Engineer: The target is hydrogenase 3 maturation protease, from bacteria: MNLQSTKLNSNSATNLVLTVGNSMMGDDGAGPLLAERMAQQPLVDWQVIDGGSAPENVVHRIRALQPTRLIIVDAADMELPPGEIRIIDPERIAEMFIMSTHNLPLNFLIDQLKEDIREVIFVGIQPTLVAFYFPMTDIVKQAVETLYQQLPLWQGDGGFSHL

The starting binder is this nanobody: EVQLVESGGGLVQPGGSLTLSCAASGFISDLDVMAWYRQAPGKKRELVAGIWGDGETHYMDSVKGRFTISRDNAKNSVYLQMNSLRAEDTAVYYCARLRIAGTPGPDYEHWGQGTLVTVSS

How does it sit?

Analyst: The predictions give it no reliable placement. All structures and binding outcomes here are computed, and no experiment supports them. Numbering runs sequentially along each chain, without an antibody scheme.

Engineer: What does Ile100Leu do in the binder's CDR3?

Analyst: Ile100 has no contacts to assign without a pose. Predicted binding is far stronger, and this variant becomes the working design. Leu100 rests against target Leu129; moving the branch point away from the backbone probably improves the hydrophobic fit.

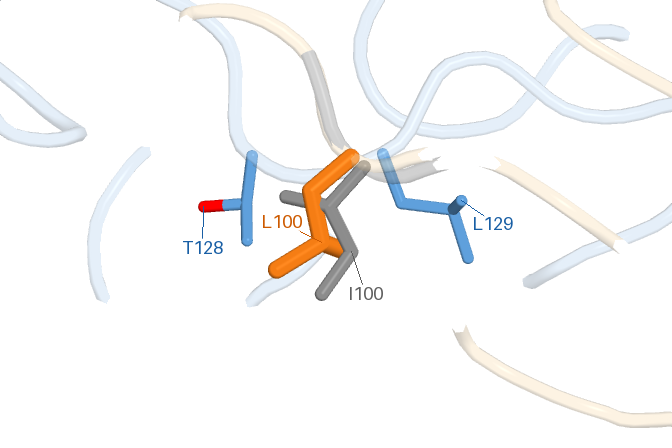
Ile100Leu near target Thr128 and Leu129, with the old side chain gray, the new orange and target residues blue. In every panel, a dashed line is a polar contact in that particular model; the discussion ignores those that don't recur across predictions.

Engineer: And His58Met in CDR2 with Gly102His in CDR3?

Analyst: His58 lies against target Pro135, and the Gly102 backbone hydrogen-bonds to target Asp77. The pair is predicted to destabilize the complex greatly, leaving no dependable pose. Histidine may disturb that backbone bond, but neither replacement is isolated.

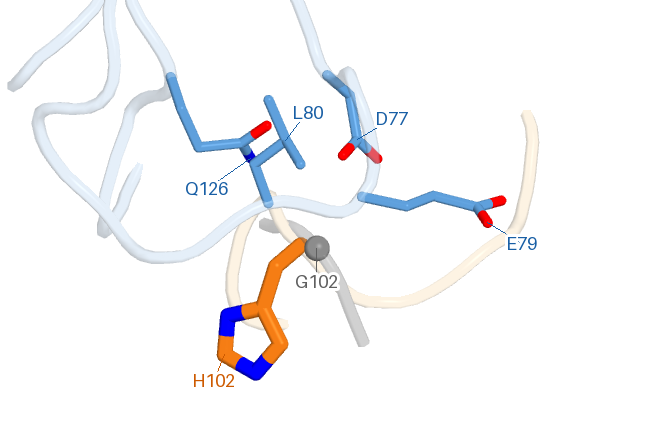
Gly102His near target Asp77, Glu79, Leu80 and Gln126.

Engineer: What about Gly50Trp in CDR2 with Leu100Trp?

Analyst: Gly50 grazes target Phe134, while Leu100 meets target Leu129. Predicted binding is much weaker, and the placement becomes uncertain. Two indole rings may be more than this surface can accommodate.

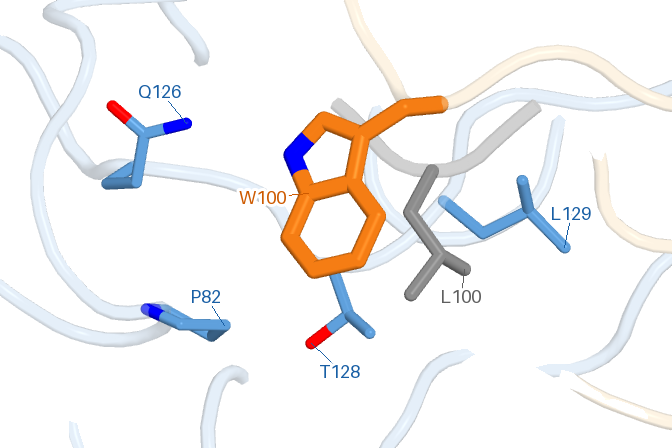
Leu100Trp near target Pro82, Gln126, Thr128 and Leu129.

Engineer: How does Tyr108Phe in CDR3 fare?

Analyst: Tyr108 hydrogen-bonds to target Asp77 and touches target Phe97 and Met99. Predicted binding weakens. Phe108 keeps no lasting contact, suggesting that the hydroxyl's bond to the carboxylate holds the ring in place.

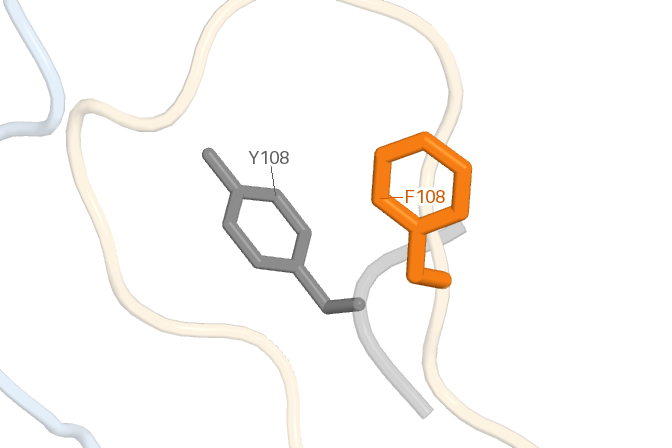
Tyr108Phe, with the earlier binder overlaid on the new pose and no target residue within drawing range.

Engineer: Suppose Trp52Tyr in CDR2 accompanies Tyr108Asn?

Analyst: Trp52 contacts target Thr128, Leu129 and Thr137, and Tyr108 has the partners just described. This variant is predicted to destabilize the complex. Tyr52 keeps only Leu129, Asn108 disengages, and binder Leu100 shifts from Leu129 to Thr128. Asparagine is probably too short to stand in for tyrosine, though either replacement could contribute.

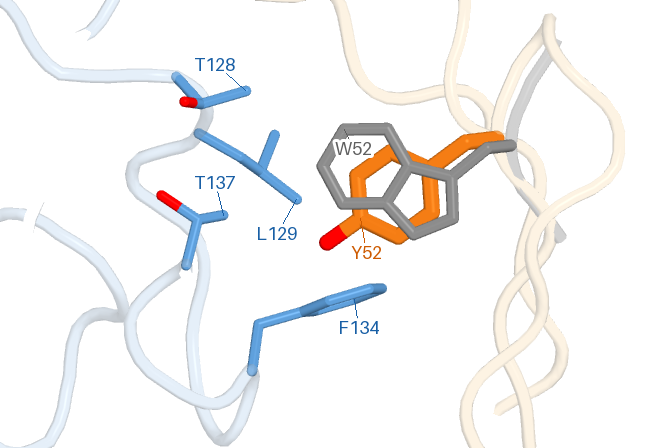
Trp52Tyr beside target Thr128, Leu129, Phe134 and Thr137.

Engineer: What of Ala35Leu in CDR1 with Leu98Phe in CDR3?

Analyst: Both original residues press against target Phe134. Predicted binding is far weaker, with no trustworthy pose. Enlarging two neighbors of the same ring plausibly crowds it out.

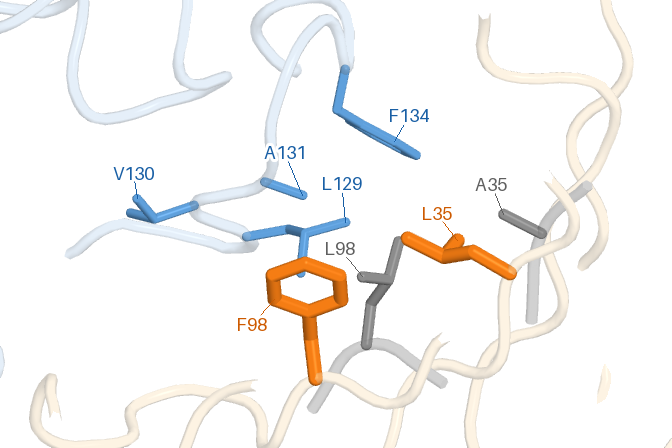
Leu98Phe and Ala35Leu near target Leu129, Val130, Ala131 and Phe134.

Engineer: And Gly102Arg with Tyr108Asp?

Analyst: Gly102 and Tyr108 both hydrogen-bond to target Asp77. Replacing them is predicted to destabilize the complex severely, and no clear arrangement emerges. Asp108 might repel Asp77, while arginine might distort the binder's loop.

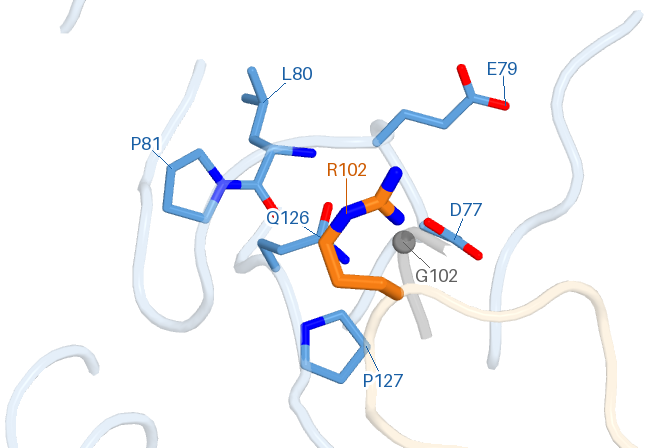
Gly102Arg overlaid on the earlier pose, near target Asp77, Glu79 and Gln126.

Engineer: What happens with His58Val and Leu100Met?

Analyst: His58 touches target Pro135, and Leu100 target Leu129. Predicted binding is weaker. Val58 keeps Pro135, and both it and binder Trp52 reach target Phe134. However, Met100 only brushes target Thr128 and Leu129, and binder Tyr108 loses its bond to target Asp77. Those losses seem to outweigh the added packing.

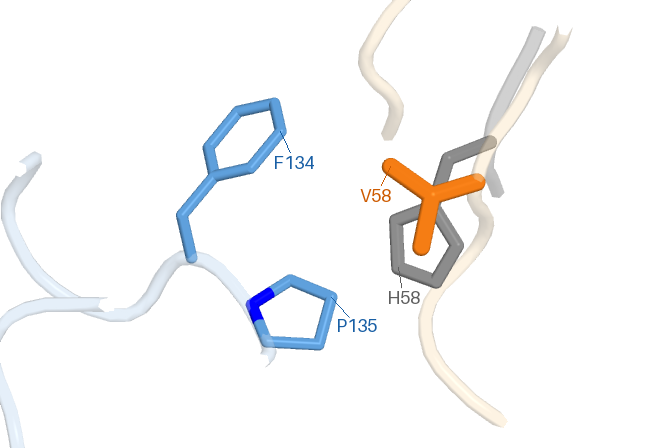
His58Val beside target Phe134 and Pro135.

Engineer: How about Leu98Ile with Glu109Met, both in CDR3?

Analyst: Leu98 contacts target Phe134, while Glu109 has no consistent partner. Together the replacements are predicted to stabilize the complex, and both join the working design.

Ile98 spans target Leu129, Ala131 and Phe134, and Met109 meets Ala131. Binder Ala101 gains target Thr128 and binder Tyr108 gains target Val130, although binder Leu100 leaves Leu129. Broader nonpolar coverage probably helps, but the credit cannot be divided.

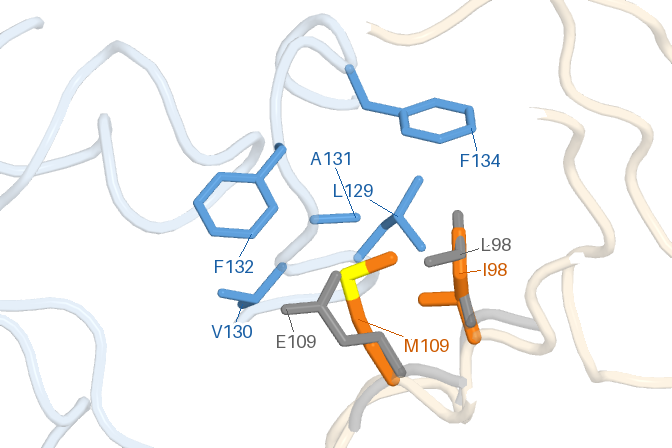
Leu98Ile and Glu109Met near target Leu129, Ala131 and Phe134.

Engineer: What does Val33Trp in CDR1 do alongside Tyr108Ile?

Analyst: Val33 sits against target Leu129 and Phe134; Tyr108 bonds to target Asp77 and touches target Phe97, Met99 and Val130. Predicted binding weakens sharply, without a credible pose. Isoleucine cannot supply that hydrogen bond, and tryptophan may be too bulky.

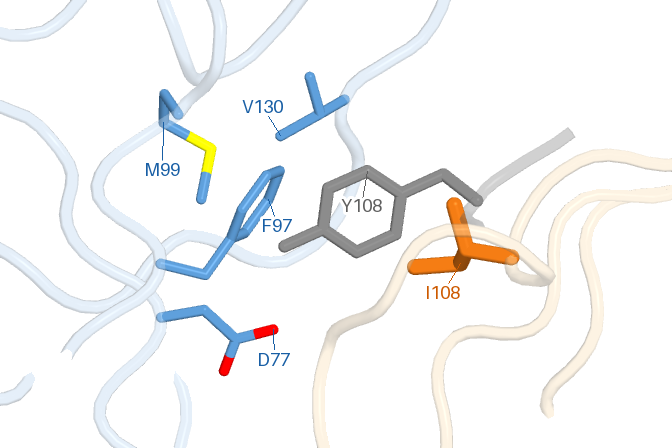
Tyr108Ile overlaid on the earlier pose, near target Asp77, Phe97, Met99 and Val130.

Engineer: And His58Phe with Gly102Thr?

Analyst: His58 now contacts target Phe134 and Pro135, and Gly102 retains its bond to target Asp77. Predicted binding is much weaker, and the pose is unresolved. Threonine may resist a backbone shape open to glycine, though Phe58 could also interfere.

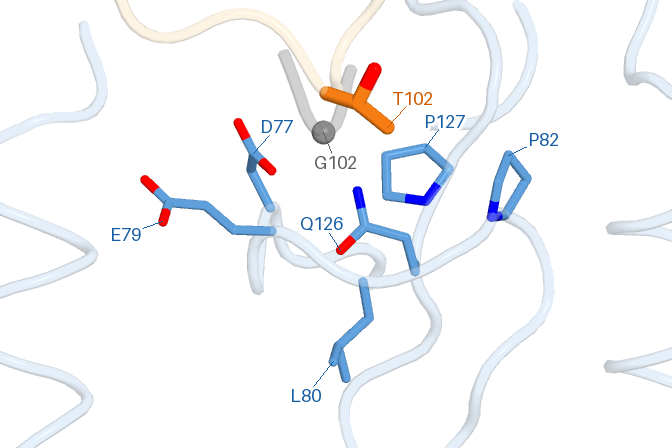
Gly102Thr near target Asp77, Glu79, Gln126 and Pro127.

Engineer: What if Gly102Thr comes with Met109Leu?

Analyst: Gly102 has the same bond, and Met109 leans on target Ala131. This combination is also predicted to destabilize the complex greatly, with no settled placement. The shared threonine casts suspicion on losing glycine, without proving it.

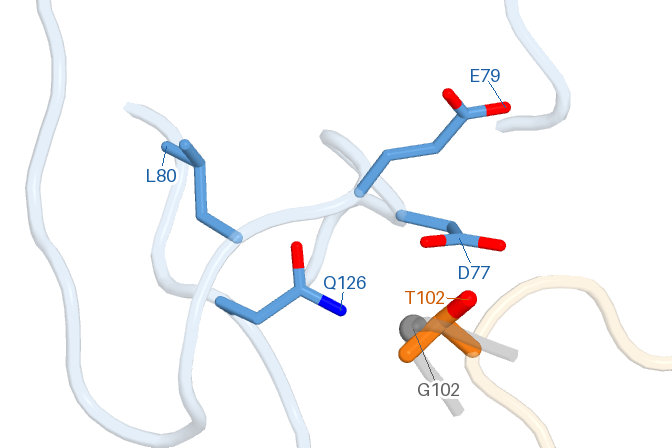
Gly102Thr beside target Asp77, Glu79, Leu80 and Gln126.

Engineer: How does Trp52Tyr fare with Thr103Gln in CDR3?

Analyst: Trp52 touches target Thr128, Leu129 and Thr137, whereas Thr103 makes no persistent contact. Predicted binding is stronger, so the working design takes both.

Tyr52 lies against target Leu129 and Phe134, Gln103 has no regular partner, and binder Tyr108 loses target Met99. The smaller ring may suit this patch, implying that its earlier pairing suffers from Tyr108Asn. Gln103 could also contribute in ways the contacts don't explain.

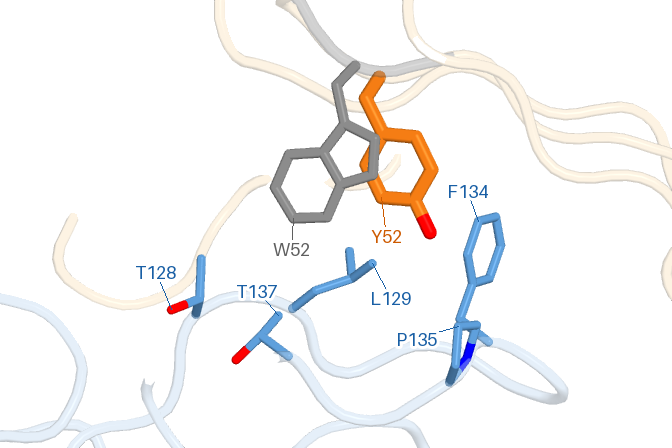
Trp52Tyr near target Thr128, Leu129, Phe134, Pro135 and Thr137.

Engineer: What about Ala101Ile in CDR3?

Analyst: Ala101 nestles against target Pro127 and Thr128, sharing a backbone-to-backbone hydrogen bond with the latter. Predicted binding is weaker. Ile101 keeps these contacts and adds target Asp77, Met99 and Val130. Yet binder Gly102 loses its Asp77 bond, binder His58 leaves target Phe134, and binder Leu100 trades Thr128 for target Leu129. The extra bulk apparently displaces more useful interactions.

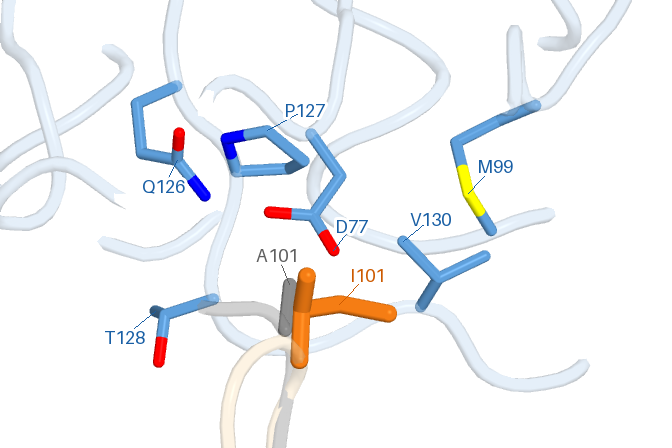
Ala101Ile among target Asp77, Met99, Pro127, Thr128 and Val130.

Engineer: And Ala101Tyr with Gly102Lys?

Analyst: The original backbones bond to target Thr128 and Asp77, respectively. The variant is predicted to destabilize the complex severely and cannot be placed with confidence. Two large side chains probably prevent such a close backbone approach.

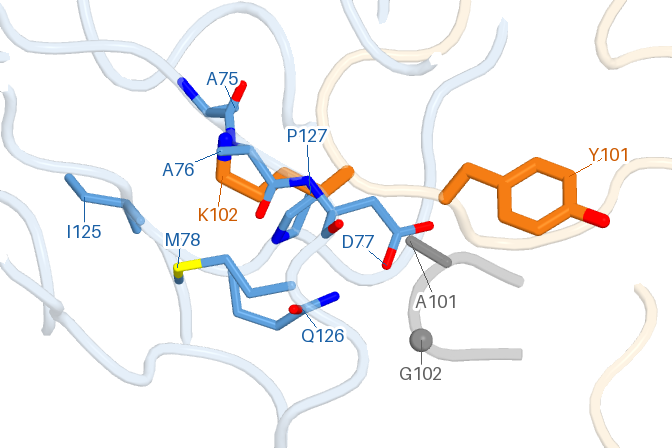
Gly102Lys and Ala101Tyr overlaid on the earlier pose, near target Asp77, Gln126 and Pro127.

Engineer: What comes of Tyr52Trp with Tyr108Asn?

Analyst: Tyr52 contacts target Leu129 and Phe134; Tyr108 bonds to target Asp77 and touches target Val130. Predicted binding is far weaker, with no reliable pose. Losing Tyr108 likely matters, and the milder decline when Asn108 accompanies Tyr52 suggests that the rest of the binder affects the cost.

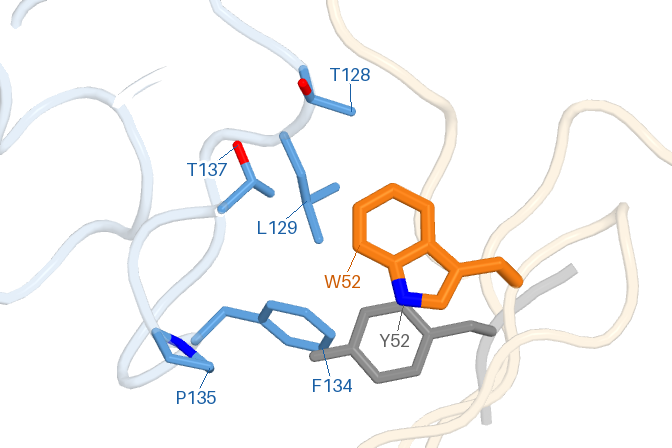
Tyr52Trp beside target Thr128, Leu129, Phe134, Pro135 and Thr137.

Engineer: How about Pro104Ile with Tyr108Gly, both in CDR3?

Analyst: Pro104 skims target Glu79, while Tyr108 engages target Asp77 and Val130. Predicted binding is much weaker, and the orientation is uncertain. Glycine removes the ring and hydroxyl, and both replacements may loosen the loop.

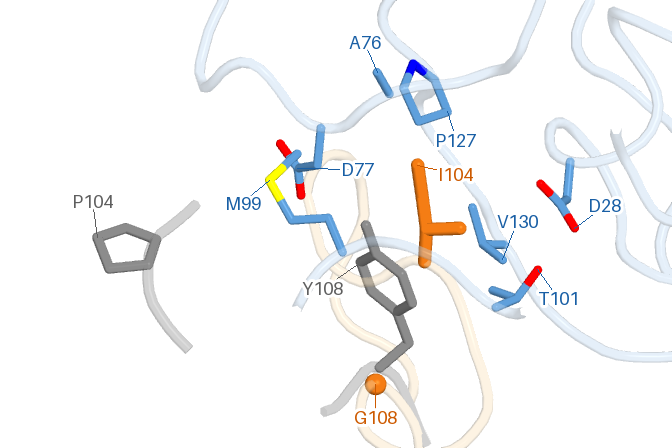
Pro104Ile and Tyr108Gly overlaid on the earlier pose, near target Asp77, Met99 and Val130.

Engineer: Which design ranks highest overall?

Analyst: The working design carrying Trp52Tyr, Leu98Ile, Ile100Leu, Thr103Gln and Glu109Met. Its interface is confidently modelled, and its predicted binding is far stronger than the start's.

Its sequence is: EVQLVESGGGLVQPGGSLTLSCAASGFISDLDVMAWYRQAPGKKRELVAGIYGDGETHYMDSVKGRFTISRDNAKNSVYLQMNSLRAEDTAVYYCARIRLAGQPGPDYMHWGQGTLVTVSS

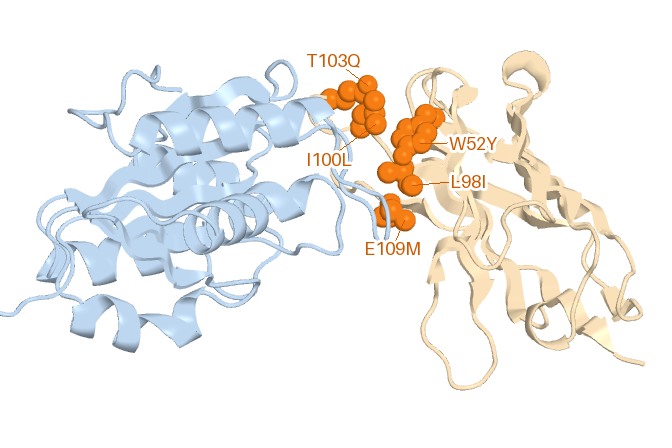
The whole complex, with the target pale blue, the binder pale orange and side chains that differ from the start as orange spheres.

Engineer: What does this target want from a binder?

Analyst: The predictions favor closely fitted cover over the target's largely nonpolar loop from Pro127 to Pro135. Binder Val33, Ala35, Tyr52, His58 and Ile98 surround target Phe134, with Val33, Tyr52 and Ile98 also covering target Leu129. From the binder's framework, Leu47 contacts target Tyr133 and Phe134, and Tyr37 hydrogen-bonds to the backbone of target Phe132.

In CDR3, they favor leucine at 100 against target Thr128 and, alongside Ile98, methionine at 109 against target Ala131. They also favor small residues at 101 and 102, whose backbones bond to target Thr128 and Asp77, and tyrosine at 108 to reach Asp77 with its hydroxyl.

Every variant replacing binder Gly102 or Tyr108 has weaker predicted binding, although Gly102 never changes alone. Added bulk at binder position 101 is disfavored, and it looks risky at 33, 35, 50, 98 and 100, where the evidence comes only from paired replacements. Above all, the predictions favor keeping both hydrogen bonds to target Asp77 over gaining packing at their expense.